The target is a histidine kinase from Roseobacteraceae, possibly just one domain of it.

Target sequence: MTISESPSSVGSKMIDWAYVNGLRAGIGQDSFNEIVQVFFDETEDTLKRLEDAHRPIDITEELHFLQGSALNMGFVGFSAECRKSHDMSTDNADDMRHTAGLLATYAKSKTLFLSALSETGLR

Starting nanobody, numbered sequentially along the chain: DVQLVESGGGLVQPGGSLRLSCAASESFFSRGMIAWYRQGPGEQRELVAVIWSEPFEFYADSVKGRFTISRDNAKNMVYLLMSNLRPEDTAVYYCNRGSYKPWGQGTQVTVSS

The two are predicted to dock like this:
Amino acid sequence: MTISESPSSVGSKMIDWAYVNGLRAGIGQDSFNEIVQVFFDETEDTLKRLEDAHRPIDITEELHFLQGSALNMGFVGFSAECRKSHDMSTDNADDMRHTAGLLATYAKSKTLFLSALSETGLR
Amino acid sequence: DVQLVESGGGLVQPGGSLRLSCAASESFFSRGMIAWYRQGPGEQRELVAVIWSEPFEFYADSVKGRFTISRDNAKNMVYLLMSNLRPEDTAVYYCNRGSYKPWGQGTQVTVSS
């Protein structure tokens, strides 16, 4: 008997599905779709600013924004990564390595999120 | 995490109104989503209302038309105006930037005659 676990269960560490499902049920599908769109747009815009080392930005403020937004959408793995990056930004200037980690974690989280929504029949 | 402090709860009669306040300890309040949650006796915590940095507001079906969420960025405050209160609105109310801990102490709302 080969143990072959379905990858769908891995999302519990990256995404708080109990919270996400509660949000969708609480505000309805149309509002949920709108919030998801706003979240993706704001997060990706912020990540682009963090990636652009030439712009004067307050990295601490941007990381706090990302952390809060991620929690509001149940992106708990990405939020934890933002917290780690914030803690290091106050003590260390190695922001390029942290930004790459943030981008990778976000991309994985978004893929898991969209894949799971498609499987649950969300339109 | 930003520390959020809830206030404004109390005892009110059915049909009454209350305004809850959510104060941030730091200026991180100016952007992003802030949400109100509540937890009634023997119940799980549930989302009540959401306000985004753009003027988007979202409400649980159970409170639509009765509750209004608003934000005052100059004061780092978010408010929940509750009108036409019912006994089922009795709960501890929390504001948060997510469903994750740490949660504040919350503010108790009791709707009873």

All the structures and outcomes here come from prediction, and none from experiment.

We begin with M33F in the binder's CDR1, where methionine rests against target N72 and hydrogen-bonds to it through the backbone. The mutant ranks lower than the starting design, our reference. It has no reliable placement on the target, perhaps because a rigid ring fits these surroundings less easily than flexible methionine.

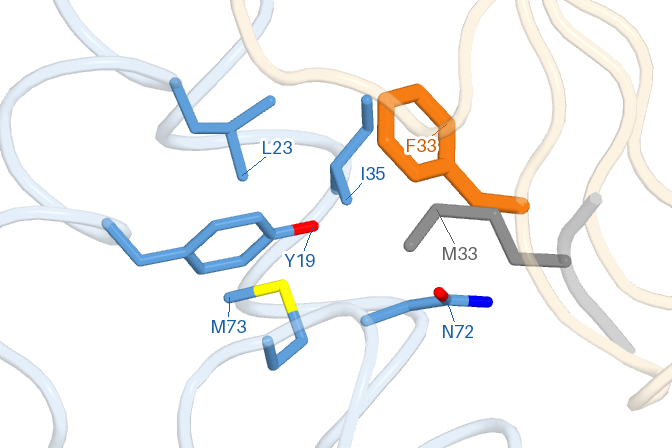
M33F near target L23, I35 and N72, with the old side chain gray, the new one orange and target residues blue. Here and below, any dashes link polar atoms that lie close in one sampled model; only those that persist from model to model count as bonds in the text.

Next come G32L in CDR1 and Y100K in CDR3. The glycine grazes target F65 and S69, while the tyrosine lies against target L71. Together they rank lower, with no dependable binding mode. Added bulk or added charge could be responsible.

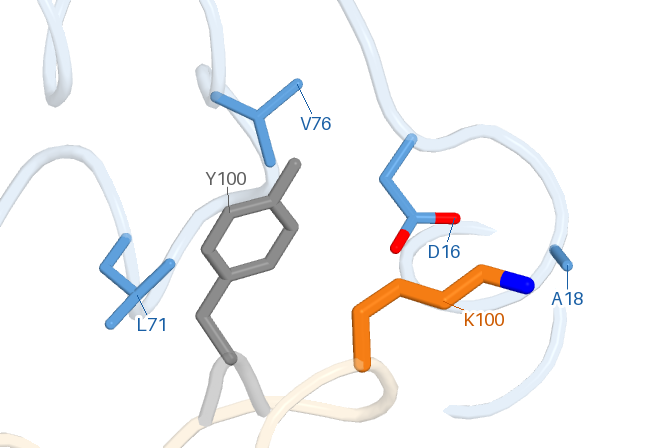
Y100K near target D16, L71 and V76.

Now G32L is paired with F58L in CDR2, where phenylalanine covers target S31, E34 and I35. This mutant also falls below the reference, and its position is uncertain. Leucine may cover that helix less well, but the edits cannot be separated.

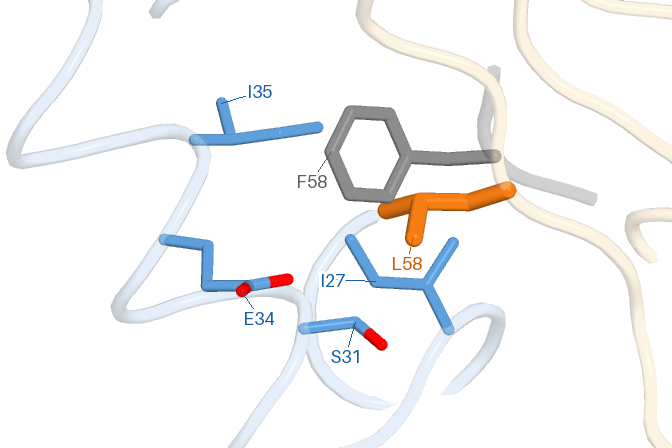
F58L beside target I27, S31, E34 and I35.

R31L replaces a CDR1 arginine that leans on target F65 and forms a salt bridge with target E62, although it also sits near the target's positive R49. The ranking drops, and no clear pose emerges. Removing possible repulsion apparently does not make up for losing arginine's reach and polar tip.

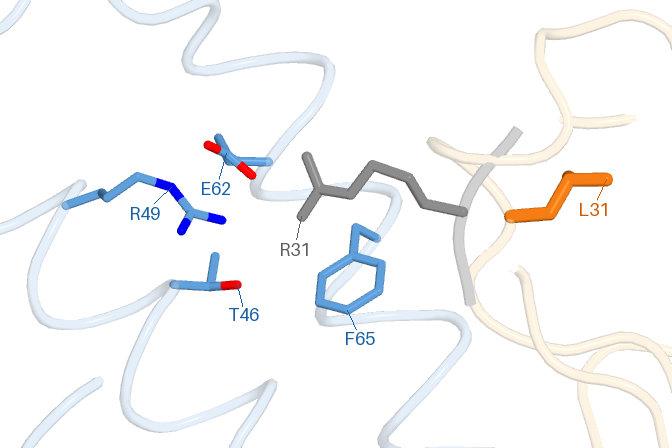
R31L, overlaid on the reference pose, near target R49, E62 and F65.

What about R31L with G32L? Both original residues touch target F65, the glycine only lightly. The mutant ranks far lower and cannot be placed reliably. The drop exceeds that of R31L alone, suggesting that the second leucine adds to the trouble in this setting.

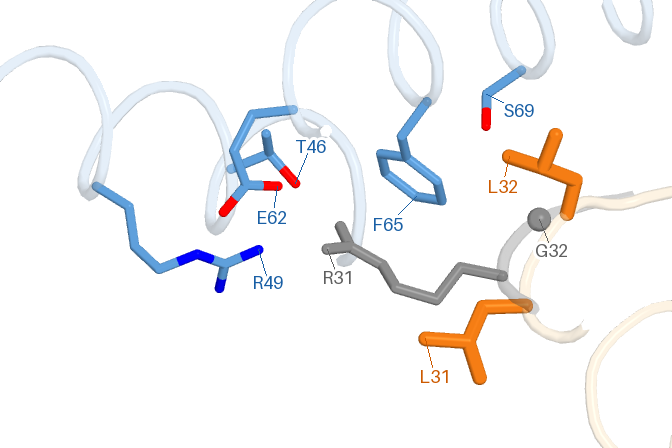
R31L and G32L, overlaid on the reference pose, near target E62, F65 and S69.

R31T puts a small polar residue in place of the arginine that meets target E62 and F65. It ranks lower, again without a trustworthy pose. Since leucine and threonine both fall short, length or charge probably matters here.

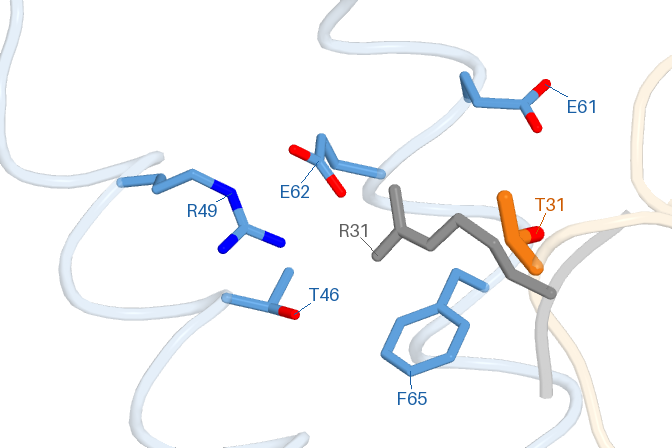
R31T, overlaid on the reference pose, near target R49, E62 and F65.

F58Y adds a hydroxyl to the binder ring lying over target S31, E34 and I35. Down goes the ranking, and the complex is poorly defined. The hydroxyl may be awkward to bury against a partly nonpolar surface.

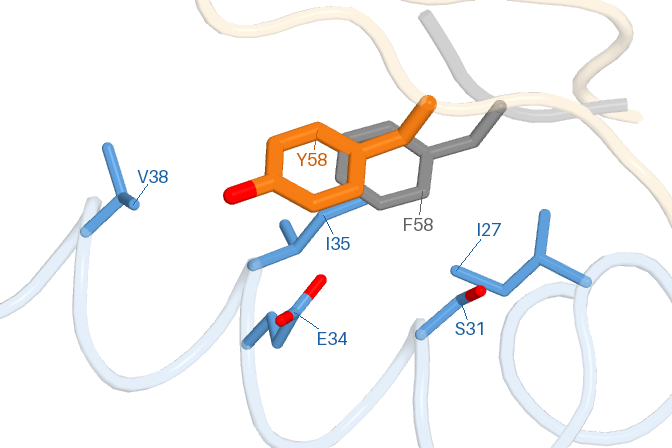
F58Y near target I27, S31, E34 and I35.

The next mutant combines F28L and Y100G, removing a CDR1 ring from target E61 and H64 and a CDR3 ring from target L71. It ranks about level with the reference, which we keep. Neither new residue holds a lasting contact, but binder S99 gains hydrogen bonds to target D16 and the backbone of L71. The rings seem dispensable, or these bonds compensate.

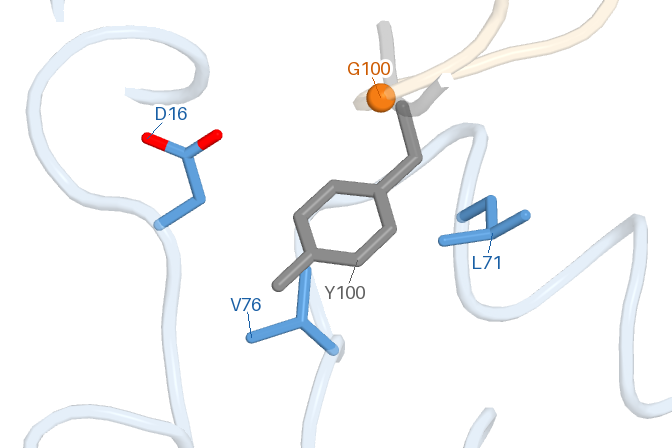
Y100G near target D16, L71 and V76.

Y59R changes a CDR2 tyrosine that only brushes target G26 and I27. The result is a lower rank and an unresolved placement. Such faint contacts do not explain the loss.

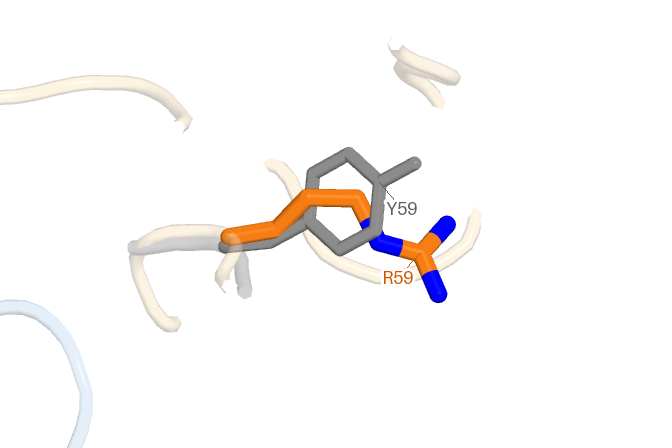
Y59R, overlaid on the reference pose, with no target residue close enough to draw.

Now we combine M33F with S53R. The binder's methionine sits on target N72, and its CDR2 serine hydrogen-bonds to target E42. This mutant ranks higher and becomes the reference, carrying both edits forward. Binder F33 keeps the N72 contacts and also reaches target I35, while binder R53 forms a salt bridge with E42. Because M33F alone ranked lower, S53R appears to be needed, perhaps anchoring a pose in which the ring fits. We have not seen S53R alone.

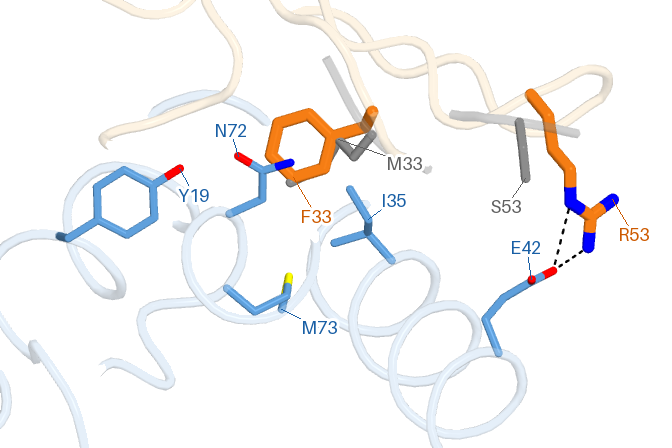
M33F and S53R with target I35, E42 and N72.

F58L and Y100L exchange two binder rings for leucines. F58 now spans target I27, S31, E34 and I35, and Y100 rests on target L71. The pair ranks far lower, with no credible pose. Earlier tolerance of Y100G casts suspicion on F58L, without isolating it.

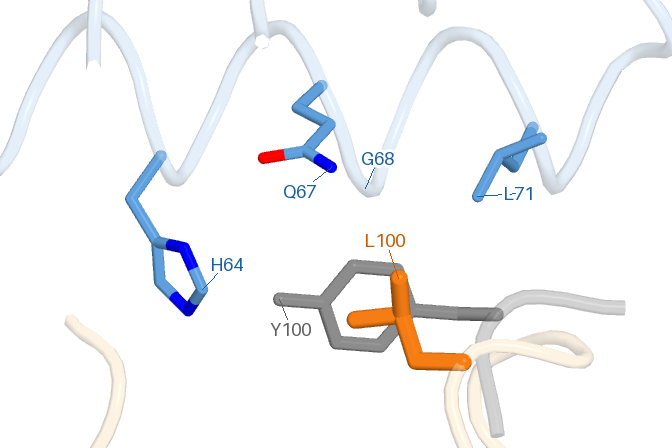
Y100L, overlaid on the reference pose, near target H64, G68 and L71.

V50G strips away a CDR2 side chain that just reaches target I27 and I35. The mutant comes in lower. The glycine makes no persistent contact, and binder F58 loses touch with target E34, so the valine may support the surrounding packing.

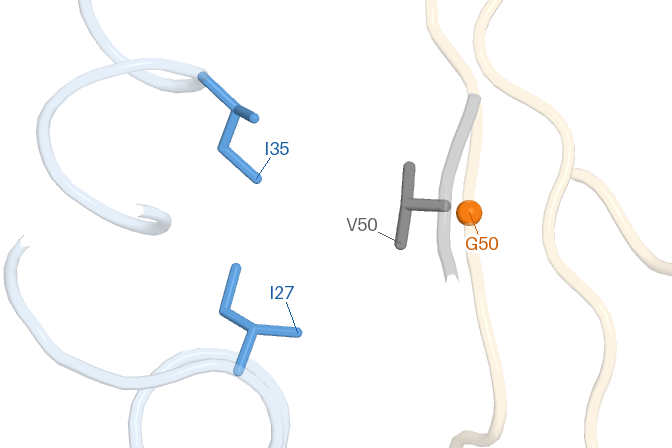
V50G near target I27 and I35.

R53N replaces the binder arginine paired with target E42. The ranking falls a long way, and the binder has no well-defined position. Asparagine is shorter and neutral, so the missing salt bridge is the likely cause.

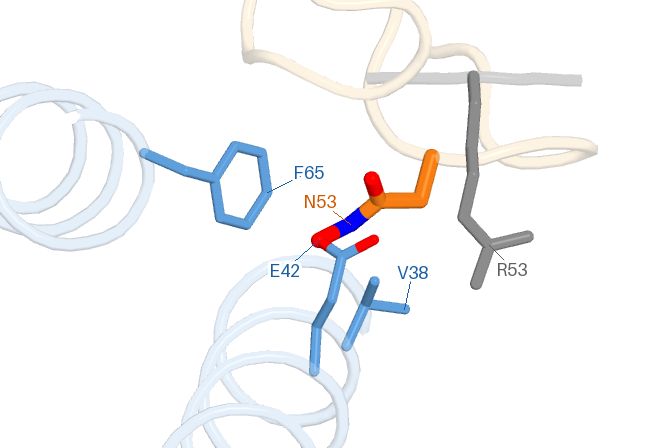
R53N near target V38, E42 and F65.

Here is G32L alone, at a binder glycine that now only skims target F65. It ranks far higher, and we carry it forward in the new reference. The pose shifts, and the leucine settles against target G68, where the absence of a side chain leaves room on the helix. Binder R31 gains a backbone hydrogen bond to target N72, binder F33 reaches target L23, and binder S99 bonds backbone to backbone with target L71. Meanwhile, R31 leaves the target's E62 and R49, and binder W52 leaves target F39.

The leucine probably fills a hollow and seats the loops better. Its earlier appearances came with other edits and without F33 and R53, so its value may depend on context.

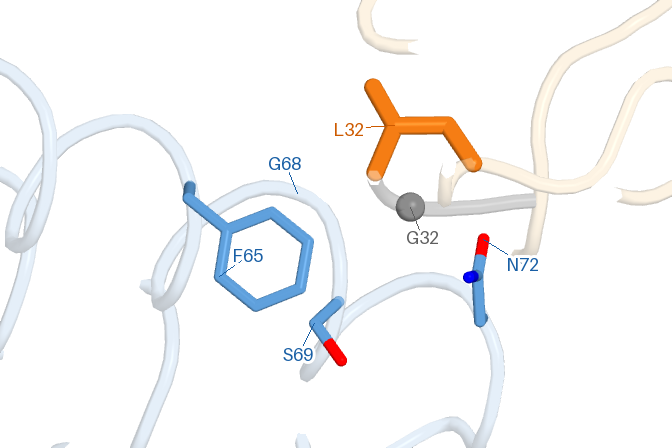
G32L among target F65, G68, S69 and N72.

L32K puts a charge where the binder's leucine meets target G68. This ranks far below the reference. The lysine leaves G68 and only grazes target N72, suggesting that the spot favors compact, nonpolar bulk.

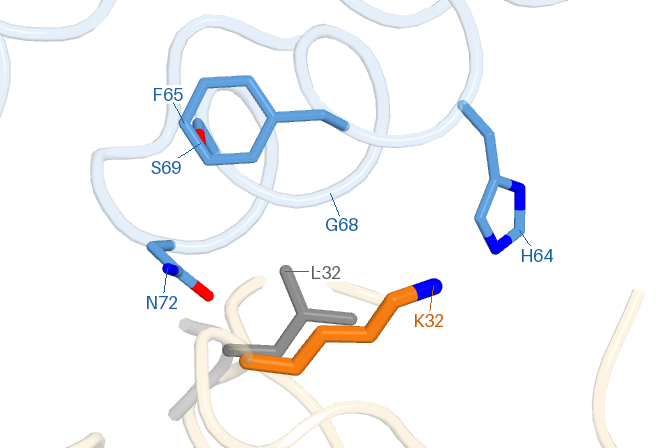
L32K near target F65, G68 and N72.

We turn to E54N with S99D. Binder E54, in CDR2, has no regular target partner, while S99, in CDR3, lies against target Y19 and hydrogen-bonds to the backbone of target L71. The mutant ranks much lower.

In a shifted pose, binder N54 brushes target E42, and binder D99 keeps Y19 but loses the L71 bonds. Binder R31 trades target F65 and N72 for E61, and binder F33 displaces L32 at target G68. Aspartate, unlike serine, cannot normally donate a side-chain hydrogen bond, which may matter, though either edit could contribute.

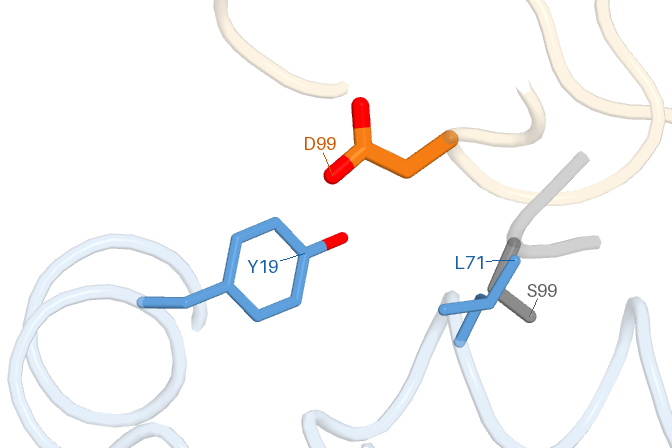
S99D near target Y19 and L71, with the reference binder overlaid on the new pose.

F29Y adds a hydroxyl to a CDR1 ring with no stable target contact. The mutant ranks far lower. Yet the tyrosine now meets target E61 and H64, and binder F56 gains target V38. These contacts do not explain the drop, though a disturbed loop might.

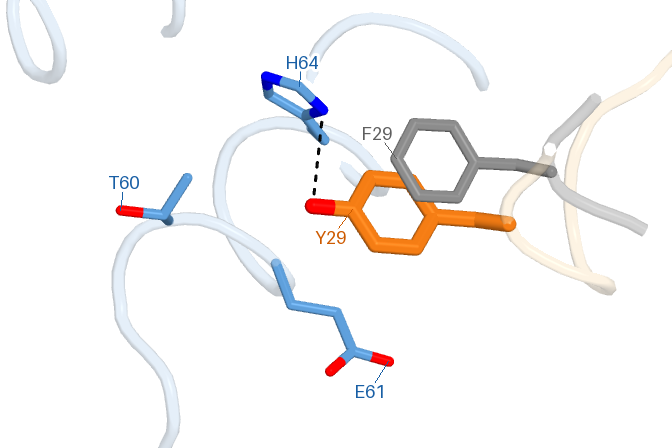
F29Y near target T60, E61 and H64.

R53K swaps one positive residue for another at the binder's salt bridge to target E42. The ranking is essentially unchanged, and the reference keeps arginine. Lysine preserves the bridge, suggesting that a long, positive side chain is what counts.

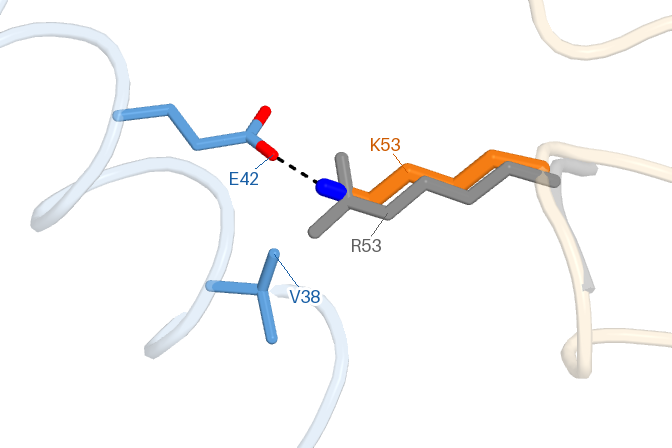
R53K with target V38 and E42.

Now take R31L with F58L. Binder R31 lies on target F65 and bonds through the backbone to N72, while binder F58 covers target I27, S31 and I35. This mutant lands far lower, with no convincing pose. Both edits plausibly weaken the predicted interface, but their shares are unknown.

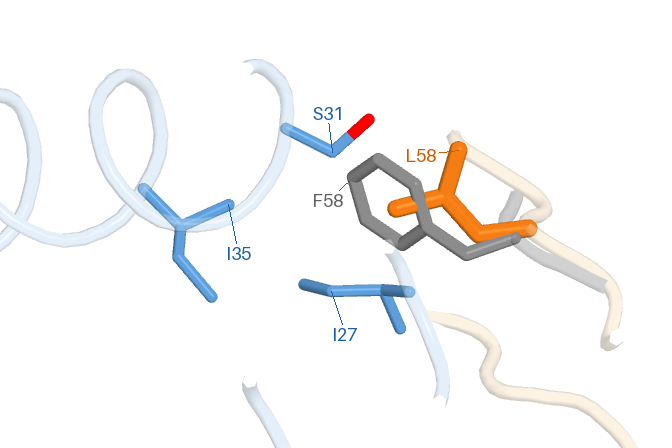
F58L, overlaid on the reference pose, near target I27, S31 and I35.

The best design overall carries G32L, M33F and S53R. It ranks far higher than the start, and its interface is predicted with moderate confidence.

Final sequence: DVQLVESGGGLVQPGGSLRLSCAASESFFSRLFIAWYRQGPGEQRELVAVIWREPFEFYADSVKGRFTISRDNAKNMVYLLMSNLRPEDTAVYYCNRGSYKPWGQGTQVTVSS

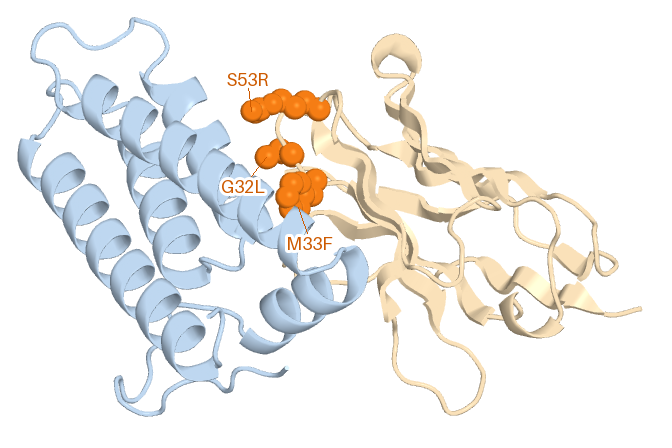
The final complex, with the target pale blue, the binder pale orange and the changed side chains as orange spheres.

So what does this target want? The predictions favor nonpolar coverage of its helices: leucine at binder position 32 against target G68, and phenylalanine at 33 against target L23, I35 and N72. Accompanying them is a long, positive residue at binder position 53, arginine or lysine, paired with target E42.

The predictions also favor keeping binder F58 over target I27, S31 and I35, V50 in support, R31 on target F65, and S99 hydrogen-bonded to the backbone of target L71. Contacts untested by edits complete the modelled interface: binder W52 on target I35 and V38, F56 on target E34, framework L47 on target L23 and G26, and K101 paired with target D16.

On the binder, they argue against lysine at 32, asparagine at 53, shorter neutral residues at 31, tyrosine at 29 or 58, and arginine at 59. They also favor judging edits in context, since both G32L and M33F appear in lower-ranking mutants as well as in the best design.